The starting design is a nanobody against the flagellar protein FlbD. Every structure and binding outcome here comes from computational prediction, and none from experiment.

Target: MIAVTRRNGTCFALNPDLIERVEATPDTVITLVGGTRYVVTESVEQVVAEVRDFRAAVISAADFVQHSPSQRAGLHAVRDSDI

Starting binder: EVQLVESGGGLVQPGGSLRLSCAASGRTSGLAIMAWFRQAPGQEREFVAGILILPERVLYADSVRGRFTNSRDNSKNTLYLQMNSLRAEDTAVYYCAAVEMADEVGIGNENDYAYWGQGTLVTVSS

Predicted starting complex, target first:
Amino acid sequence: MIAVTRRNGTCFALNPDLIERVEATPDTVITLVGGTRYVVTESVEQVVAEVRDFRAAVISAADFVQHSPSQRAGLHAVRDSDI
Amino acid sequence: EVQLVESGGGLVQPGGSLRLSCAASGRTSGLAIMAWFRQAPGQEREFVAGILILPERVLYADSVRGRFTNSRDNSKNTLYLQMNSLRAEDTAVYYCAAVEMADEVGIGNENDYAYWGQGTLVTVSS
């Protein structure tokens, strides 16, 4: 999940898979696929970076599970993950 | 399906330090957020600190920022709260809370958390 801040200062977490678009007019507005809209204090660039970092972390966590010998006894997968 | 057990509470003098632990067990792989809440006598529970698990991001209530450090041991599914410069107003029962991936979570909203520990008492008194 990503953390964002409403204009009133309250912090909340969103599932970034539900984000349809992020706009600045001039405030940052996050629109979800269901039509729900949030006005947040983070910039568009900050929200994009949080979504990128979340998705990168998900990919890294999935790759670790596949290549971790301690995760599964007797199952070995070889992958060059440093490319 | 997740169990949370707090430990480390006790009596401490003002200005002292204490470290709380919350051990998570059961189906913990789905957890998205872990948090500390506290409840003083006659008060509602209030948010203290939280951690987004993936990617890791730590959040604090303004009243504890700079004095408390929230951290997580990913190998042990254990949440820690290091409390420094303790004050009488920090006297409360401290609860560990957790929630799985959801559409949205109010990080300071206790009603959005699905799993709760039994609490550990912290008393700050001379």

Residues are numbered sequentially along each chain, without an antibody scheme. The binder's CDR3 runs beside a target strand, where binder Asp103, Val105 and Ile107 make backbone hydrogen bonds to target Asn15, Ala13 and Cys11. Binder Glu104 reaches target Arg6 and Tyr38. In CDR2, Leu54 and Pro55 rest on a target helix, and Arg57 forms a salt bridge with target Glu50. The target's Met1 lies among binder Ala32, Ile33, Met101 and Val105.

Each mutant carries substitutions in the binder and is compared with its parent, the best design so far, called the incumbent.

## Mutant 1: L54I, V105A

L54I alters the leucine lying against target Ala57, Val58 and Ala61, while V105A trims the valine touching target Met1. Computed binding goes down sharply. No reliable pose emerges, so lost hydrophobic packing is only a guess, and neither substitution can be singled out.

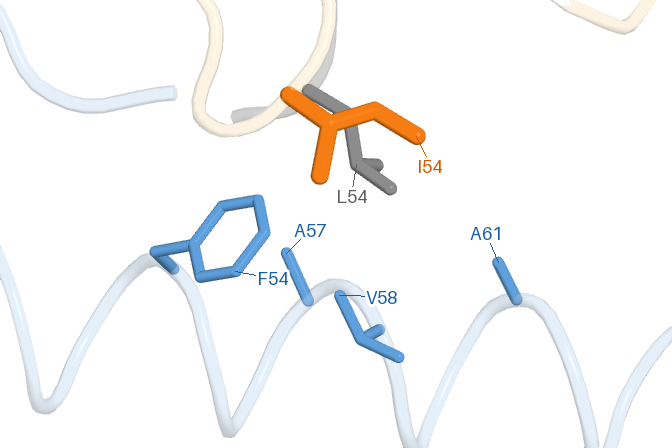
L54I overlaid on the earlier pose near target Ala57, Val58 and Ala61, with the old side chain gray, the new one orange and target residues blue. Each close-up shows one of several predicted models, with close polar atoms joined by dashes; the text counts only contacts that most of the models share.

## Mutant 2: L52F

L52F enlarges a CDR2 residue that touches target Ile2 and Ala3. Predicted binding is weaker. The ring also reaches target Met1 and Ala13, but binder Ile33 and Ile107 lose their respective contacts with those residues, suggesting that it crowds its neighbours.

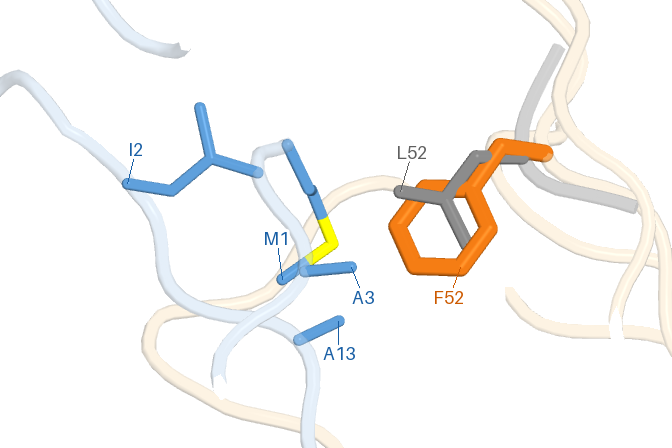
L52F beside target Met1, Ile2, Ala3 and Ala13.

## Mutant 3: I33T, L59P

I33T replaces a CDR1 contact with target Met1, and L59P changes a CDR2 residue that grazes target Ala3 and Cys11. The mutant ranks far lower. Proline settles against target Cys11, but threonine scarcely reaches Met1. Thinner hydrophobic cover or a backbone strained by proline could be responsible.

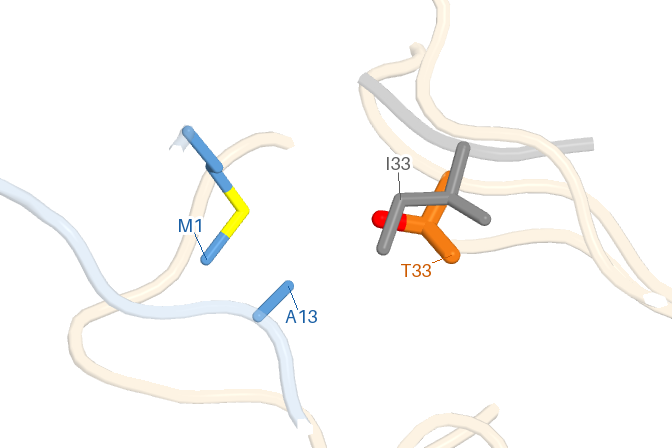
I33T near target Met1 and Ala13.

## Mutant 4: D103P, Y113W

In CDR3, D103P replaces the aspartate that meets target Asn15 and Leu18, and Y113W changes a residue with no lasting target contact. Computed binding goes up, and both substitutions pass into the new incumbent.

Proline keeps the aspartate's contacts, while tryptophan stays off the interface. Binder Glu104 gains target Phe12 and Leu14, and binder Leu59 gains target Ala3. Proline may hold the loop in its bound shape, though its effect is not isolated.

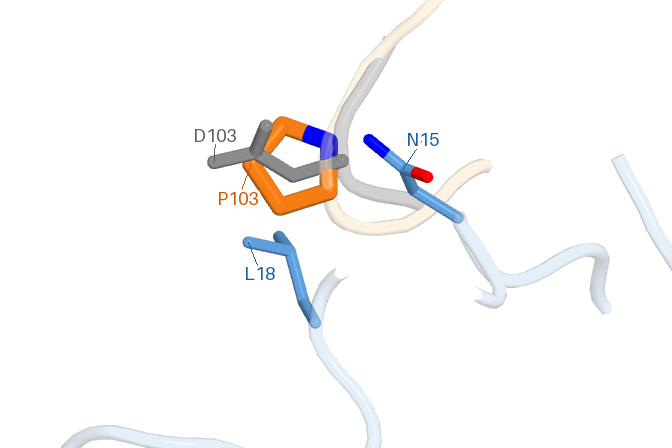
D103P beside target Asn15 and Leu18.

## Mutant 5: A32S, I107V

A32S adds a hydroxyl next to target Met1, and I107V shortens the side chain on target Cys11 and Phe12. This is a poorer predicted binder. Both positions keep their contacts, yet binder Glu104 loses target Arg6, Phe12 and Leu14, so the cost may be indirect.

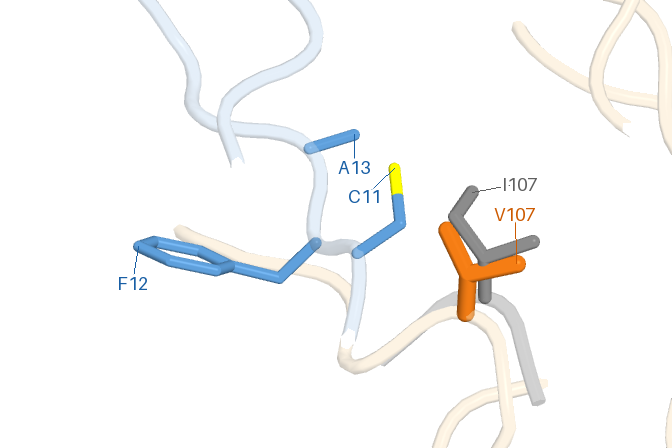
I107V along target Cys11, Phe12 and Ala13.

## Mutant 6: A102G, E104D

A102G removes a methyl at the fringe of target Met1 and Asn15. E104D shortens the glutamate that engages target Arg6, Phe12, Leu14 and Tyr38. The pair ranks lower. Aspartate retains only Tyr38, although binder Leu54 gains a backbone hydrogen bond to target Met1. Shorter reach or a looser loop are plausible causes.

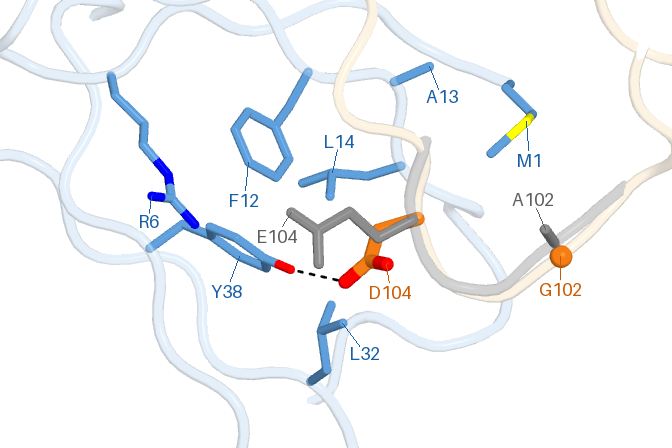
E104D and A102G with target Met1, Arg6, Phe12, Leu14 and Tyr38.

## Mutant 7: M101H

M101H replaces the CDR3 methionine nestled against target Met1, Asn15 and Phe54. Computed binding goes down. Histidine only brushes all three, and binder Glu104 loses target Arg6 and Leu14. A rigid, polar ring probably fills this largely hydrophobic site less well than a flexible chain.

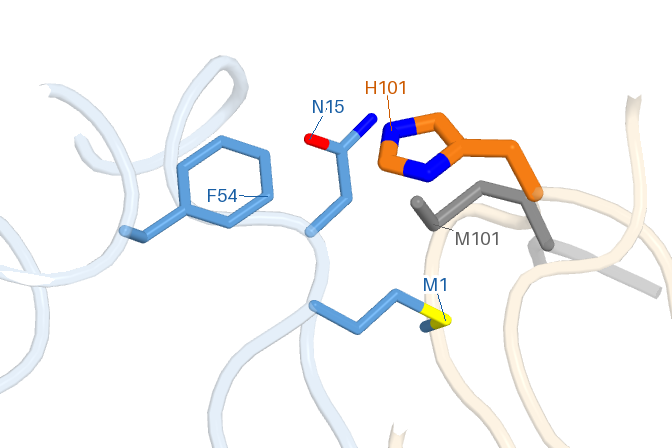
M101H among target Met1, Asn15 and Phe54.

## Mutant 8: G108A

G108A adds a methyl to a CDR3 glycine that skims target Cys11. Predicted binding is about the same, and the incumbent stays. Alanine makes no persistent contact. Binder Glu104 loses target Arg6, Phe12 and Leu14 here too, which cautions against blaming those losses alone for earlier declines.

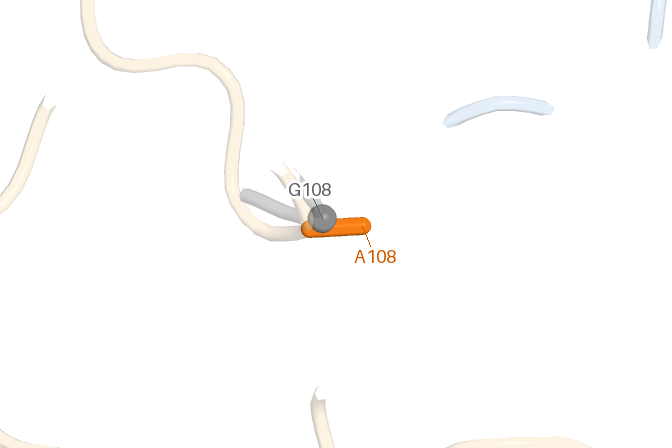
G108A, with no target residue close enough to draw.

## Mutant 9: L52F, G108Q

L52F again replaces the leucine on target Ile2 and Ala3, now with G108Q at the edge of target Cys11. The mutant ranks lower. Glutamine hydrogen bonds to the Cys11 backbone and the ring adds target Met1 and Ala13, but binder Leu59 and Glu104 shed contacts. Crowding by phenylalanine would again fit.

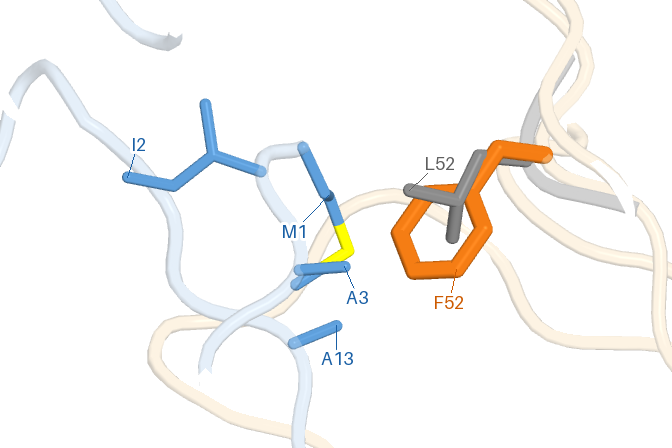
L52F with target Met1, Ile2, Ala3 and Ala13.

## Mutant 10: E104M

E104M removes the glutamate that forms a salt bridge with target Arg6, hydrogen bonds to Tyr38 and lies against Phe12, Leu14 and Tyr38. Predicted binding is stronger, making this the incumbent.

Methionine gives up both polar interactions and keeps the packing. The aromatic and aliphatic patch apparently prefers a long nonpolar chain, which avoids the cost of stripping water from a charge.

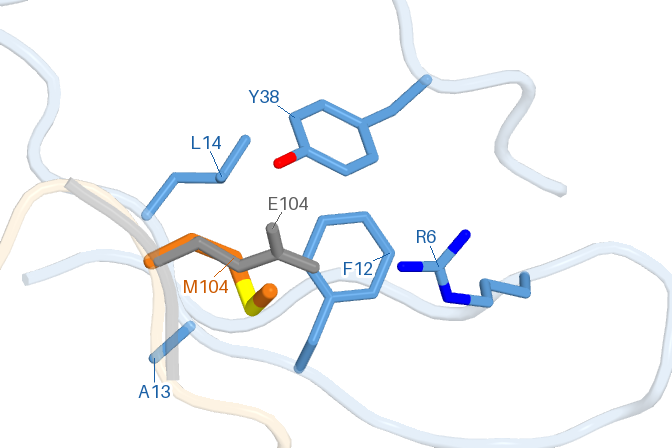
E104M near target Arg6, Phe12, Leu14 and Tyr38.

## Mutant 11: M101E, G108L

M101E puts a charge where methionine meets target Met1, Asn15 and Phe54, and G108L adds bulk near target Cys11. The result is a much poorer predicted binder, with no dependable pose to inspect. Burying a carboxylate is a plausible cause, but the leucine may contribute.

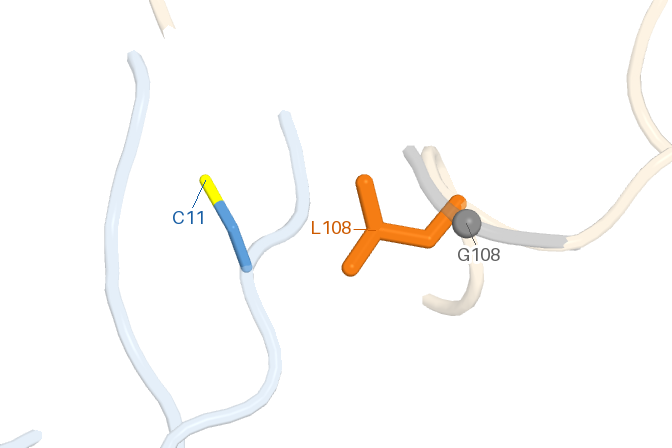
G108L overlaid on the earlier pose beside target Cys11.

## Mutant 12: V105L

V105L lengthens the valine that touches target Met1 and pairs with the backbone of target Ala13. Computed binding goes down steeply. The hydrogen bond survives, but the Met1 contact disappears. Valine's compact, beta-branched shape probably suits both the strand pairing and the available space.

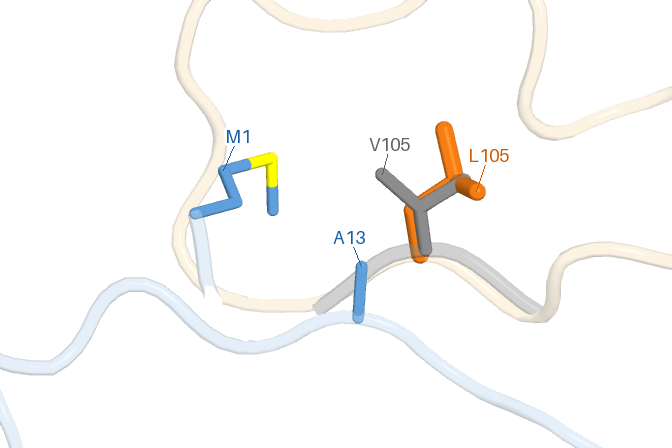
V105L next to target Met1 and Ala13.

## Mutant 13: E56G, G106N

E56G removes a CDR2 side chain with no stable target contact, and G106N replaces a CDR3 glycine that grazes target Cys11 and Phe12. The mutant ranks higher, and both substitutions carry forward.

Asparagine hydrogen bonds to target Arg6, which lost its salt bridge with E104M. Binder Gly56 stays clear of the target, while binder Leu54 gains target Phe54 and binder Pro55 loses target Ala57. The new bond, the CDR2 adjustment or both may account for the gain.

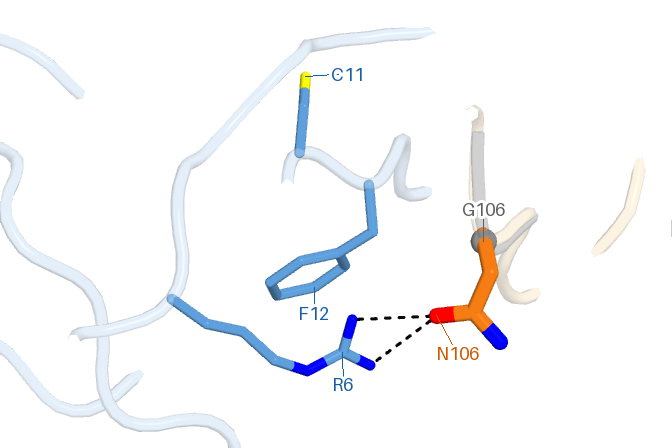
G106N with target Arg6, Cys11 and Phe12.

## Mutant 14: A102L, P103M

A102L enlarges the alanine bordering target Met1 and Asn15, and P103M replaces the proline at target Asn15 and Leu18. Predicted binding is much weaker. Leucine remains peripheral, and methionine keeps proline's contacts and adds target Leu32. Binder Asn106 loses target Arg6, however, hinting at a changed loop shape.

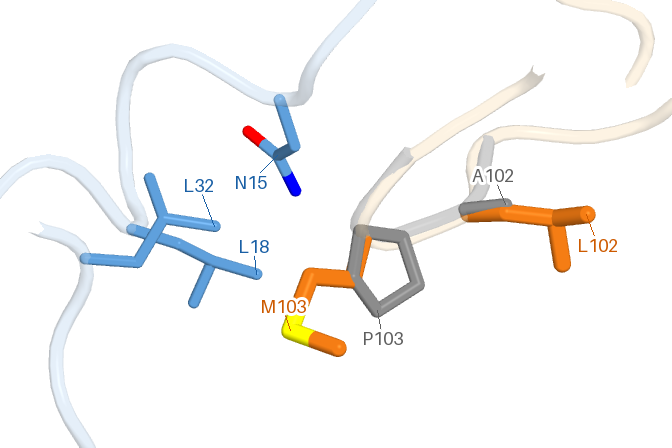
P103M and A102L near target Asn15, Leu18 and Leu32.

## Mutant 15: P55Y, P103L

P55Y replaces the proline on target Asp53, and P103L the one at target Asn15 and Leu18. Together they rank far lower. Tyrosine adds target Ile2 and Phe54 and a hydrogen bond to Glu50, while leucine preserves the existing contacts. Yet binder Leu54, Met101 and Asn106 lose their respective links to target Met1, Asn15 and Arg6. Either proline may have been keeping its loop in position.

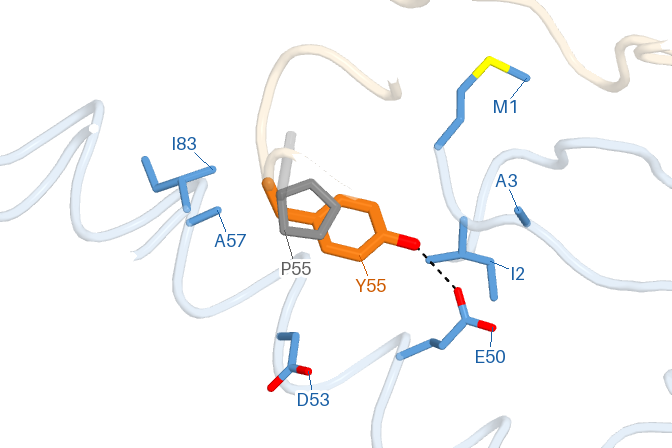
P55Y beside target Ile2, Glu50 and Asp53.

## Mutant 16: N106D, I107V

N106D puts a charge on the partner of target Arg6, and I107V trims the residue on target Cys11 and Phe12. Computed binding is essentially unchanged, so the incumbent remains. Aspartate forms a salt bridge with Arg6, valine keeps its contacts, and the pose shifts. The substitutions may each be neutral or may offset one another.

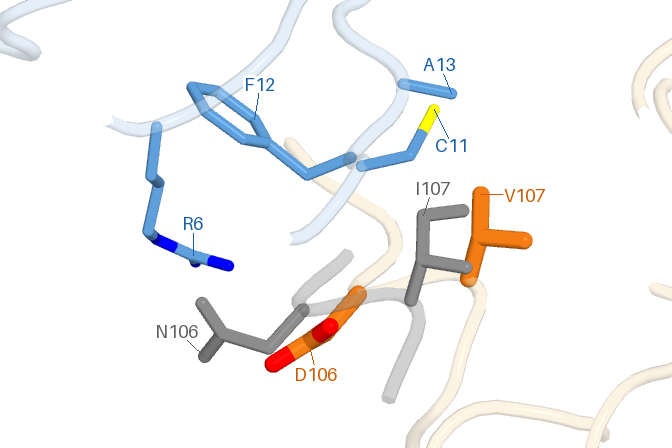
I107V and N106D with target Arg6, Cys11 and Phe12.

## Mutant 17: A32D, L52F

A32D introduces an acid where alanine touches target Met1, and L52F enlarges the leucine on target Ile2 and Ala3. This is a far poorer predicted binder. Both new side chains touch Met1, but binder Leu54 loses its backbone bond there, and binder Met101 loses target Met1 and Asn15. The charge may compound the ring's crowding.

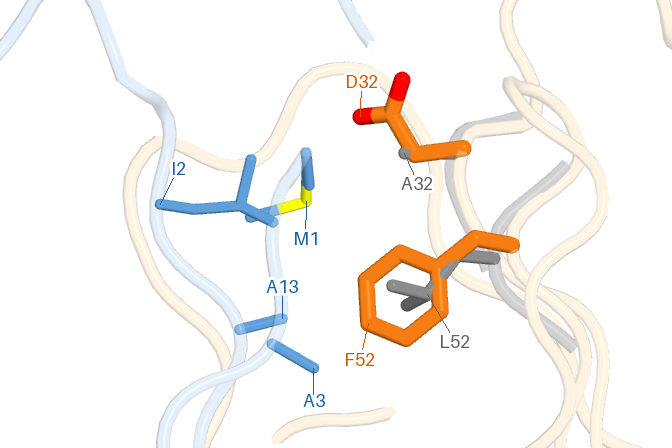
L52F and A32D around target Met1, Ile2, Ala3 and Ala13.

## Mutant 18: M104I

M104I substitutes a branched chain for the methionine spanning target Phe12, Leu14 and Tyr38. Predicted binding is weaker. Isoleucine misses Leu14, and binder Asn106 loses target Arg6. As E104D also suggests, reach seems to matter alongside hydrophobicity.

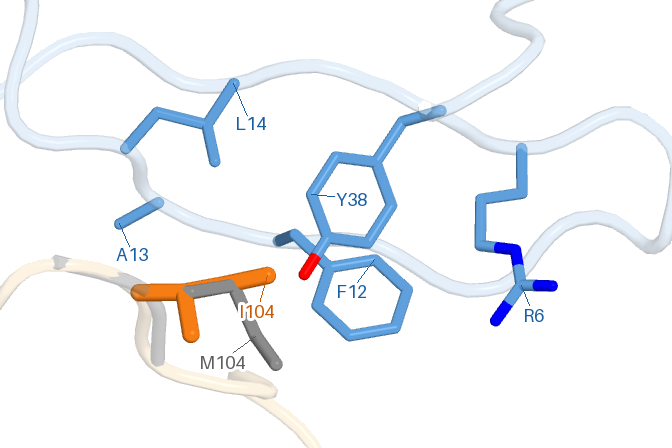
M104I facing target Phe12, Leu14 and Tyr38.

## Mutant 19: M101L, P103D

M101L changes the methionine on target Met1, Asn15 and Phe54, while P103D restores the original aspartate at target Asn15 and Leu18. Computed binding goes down. Leucine holds only Met1, aspartate keeps proline's contacts, and binder Asn106 loses target Arg6. Reduced packing and a more mobile loop could both contribute.

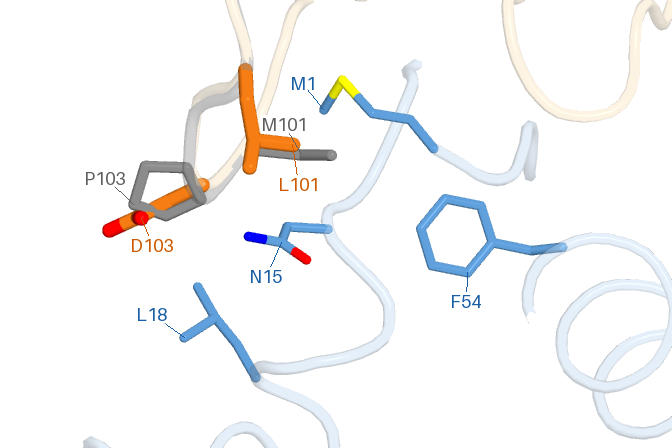
P103D and M101L with target Met1, Asn15, Leu18 and Phe54.

## The final design and what the target wants

Mutant 13 is the best overall, carrying E56G, D103P, E104M, G106N and Y113W. It ranks far higher than the start, and its interface is predicted with confidence.

Final binder: EVQLVESGGGLVQPGGSLRLSCAASGRTSGLAIMAWFRQAPGQEREFVAGILILPGRVLYADSVRGRFTNSRDNSKNTLYLQMNSLRAEDTAVYYCAAVEMAPMVNIGNENDWAYWGQGTLVTVSS

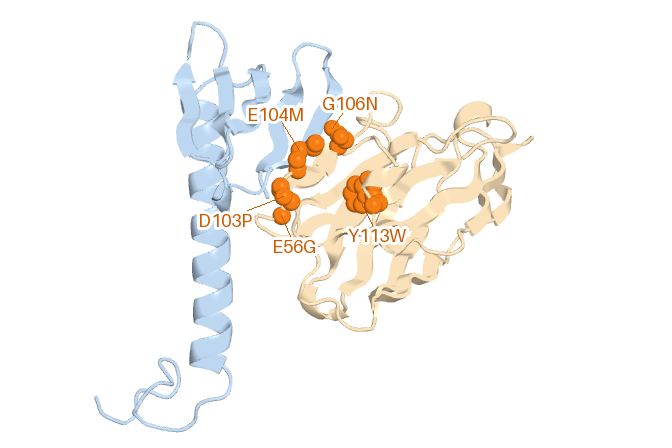
The final complex, with the target pale blue, the binder pale orange and side chains that differ from the start as orange spheres.

The predictions favor a CDR3 whose backbone pairs with target Cys11, Ala13 and Asn15. Along it, binder position 104 wants a long, unbranched, nonpolar side chain for target Phe12, Leu14 and Tyr38, and methionine there is the only gain isolated by a single substitution. Proline at 103 and a polar partner for target Arg6 at 106 also look favorable, though each is tested only alongside another change.

Around target Met1, the predictions favor closely fitted hydrophobic binder residues: small Ala32, aliphatic Ile33 and Leu52, flexible Met101 and compact Val105. Binder Leu54 and Pro55 cover the target helix, and binder Arg57, never varied, pairs with target Glu50.

They disfavor phenylalanine at binder position 52, leucine at 105 and shorter chains at 104. On evidence mostly from paired substitutions, they also disfavor polar or charged groups around target Met1 and removal of the binder's interface prolines. Extra contacts at one position often fail to improve predicted binding when other residues lose theirs.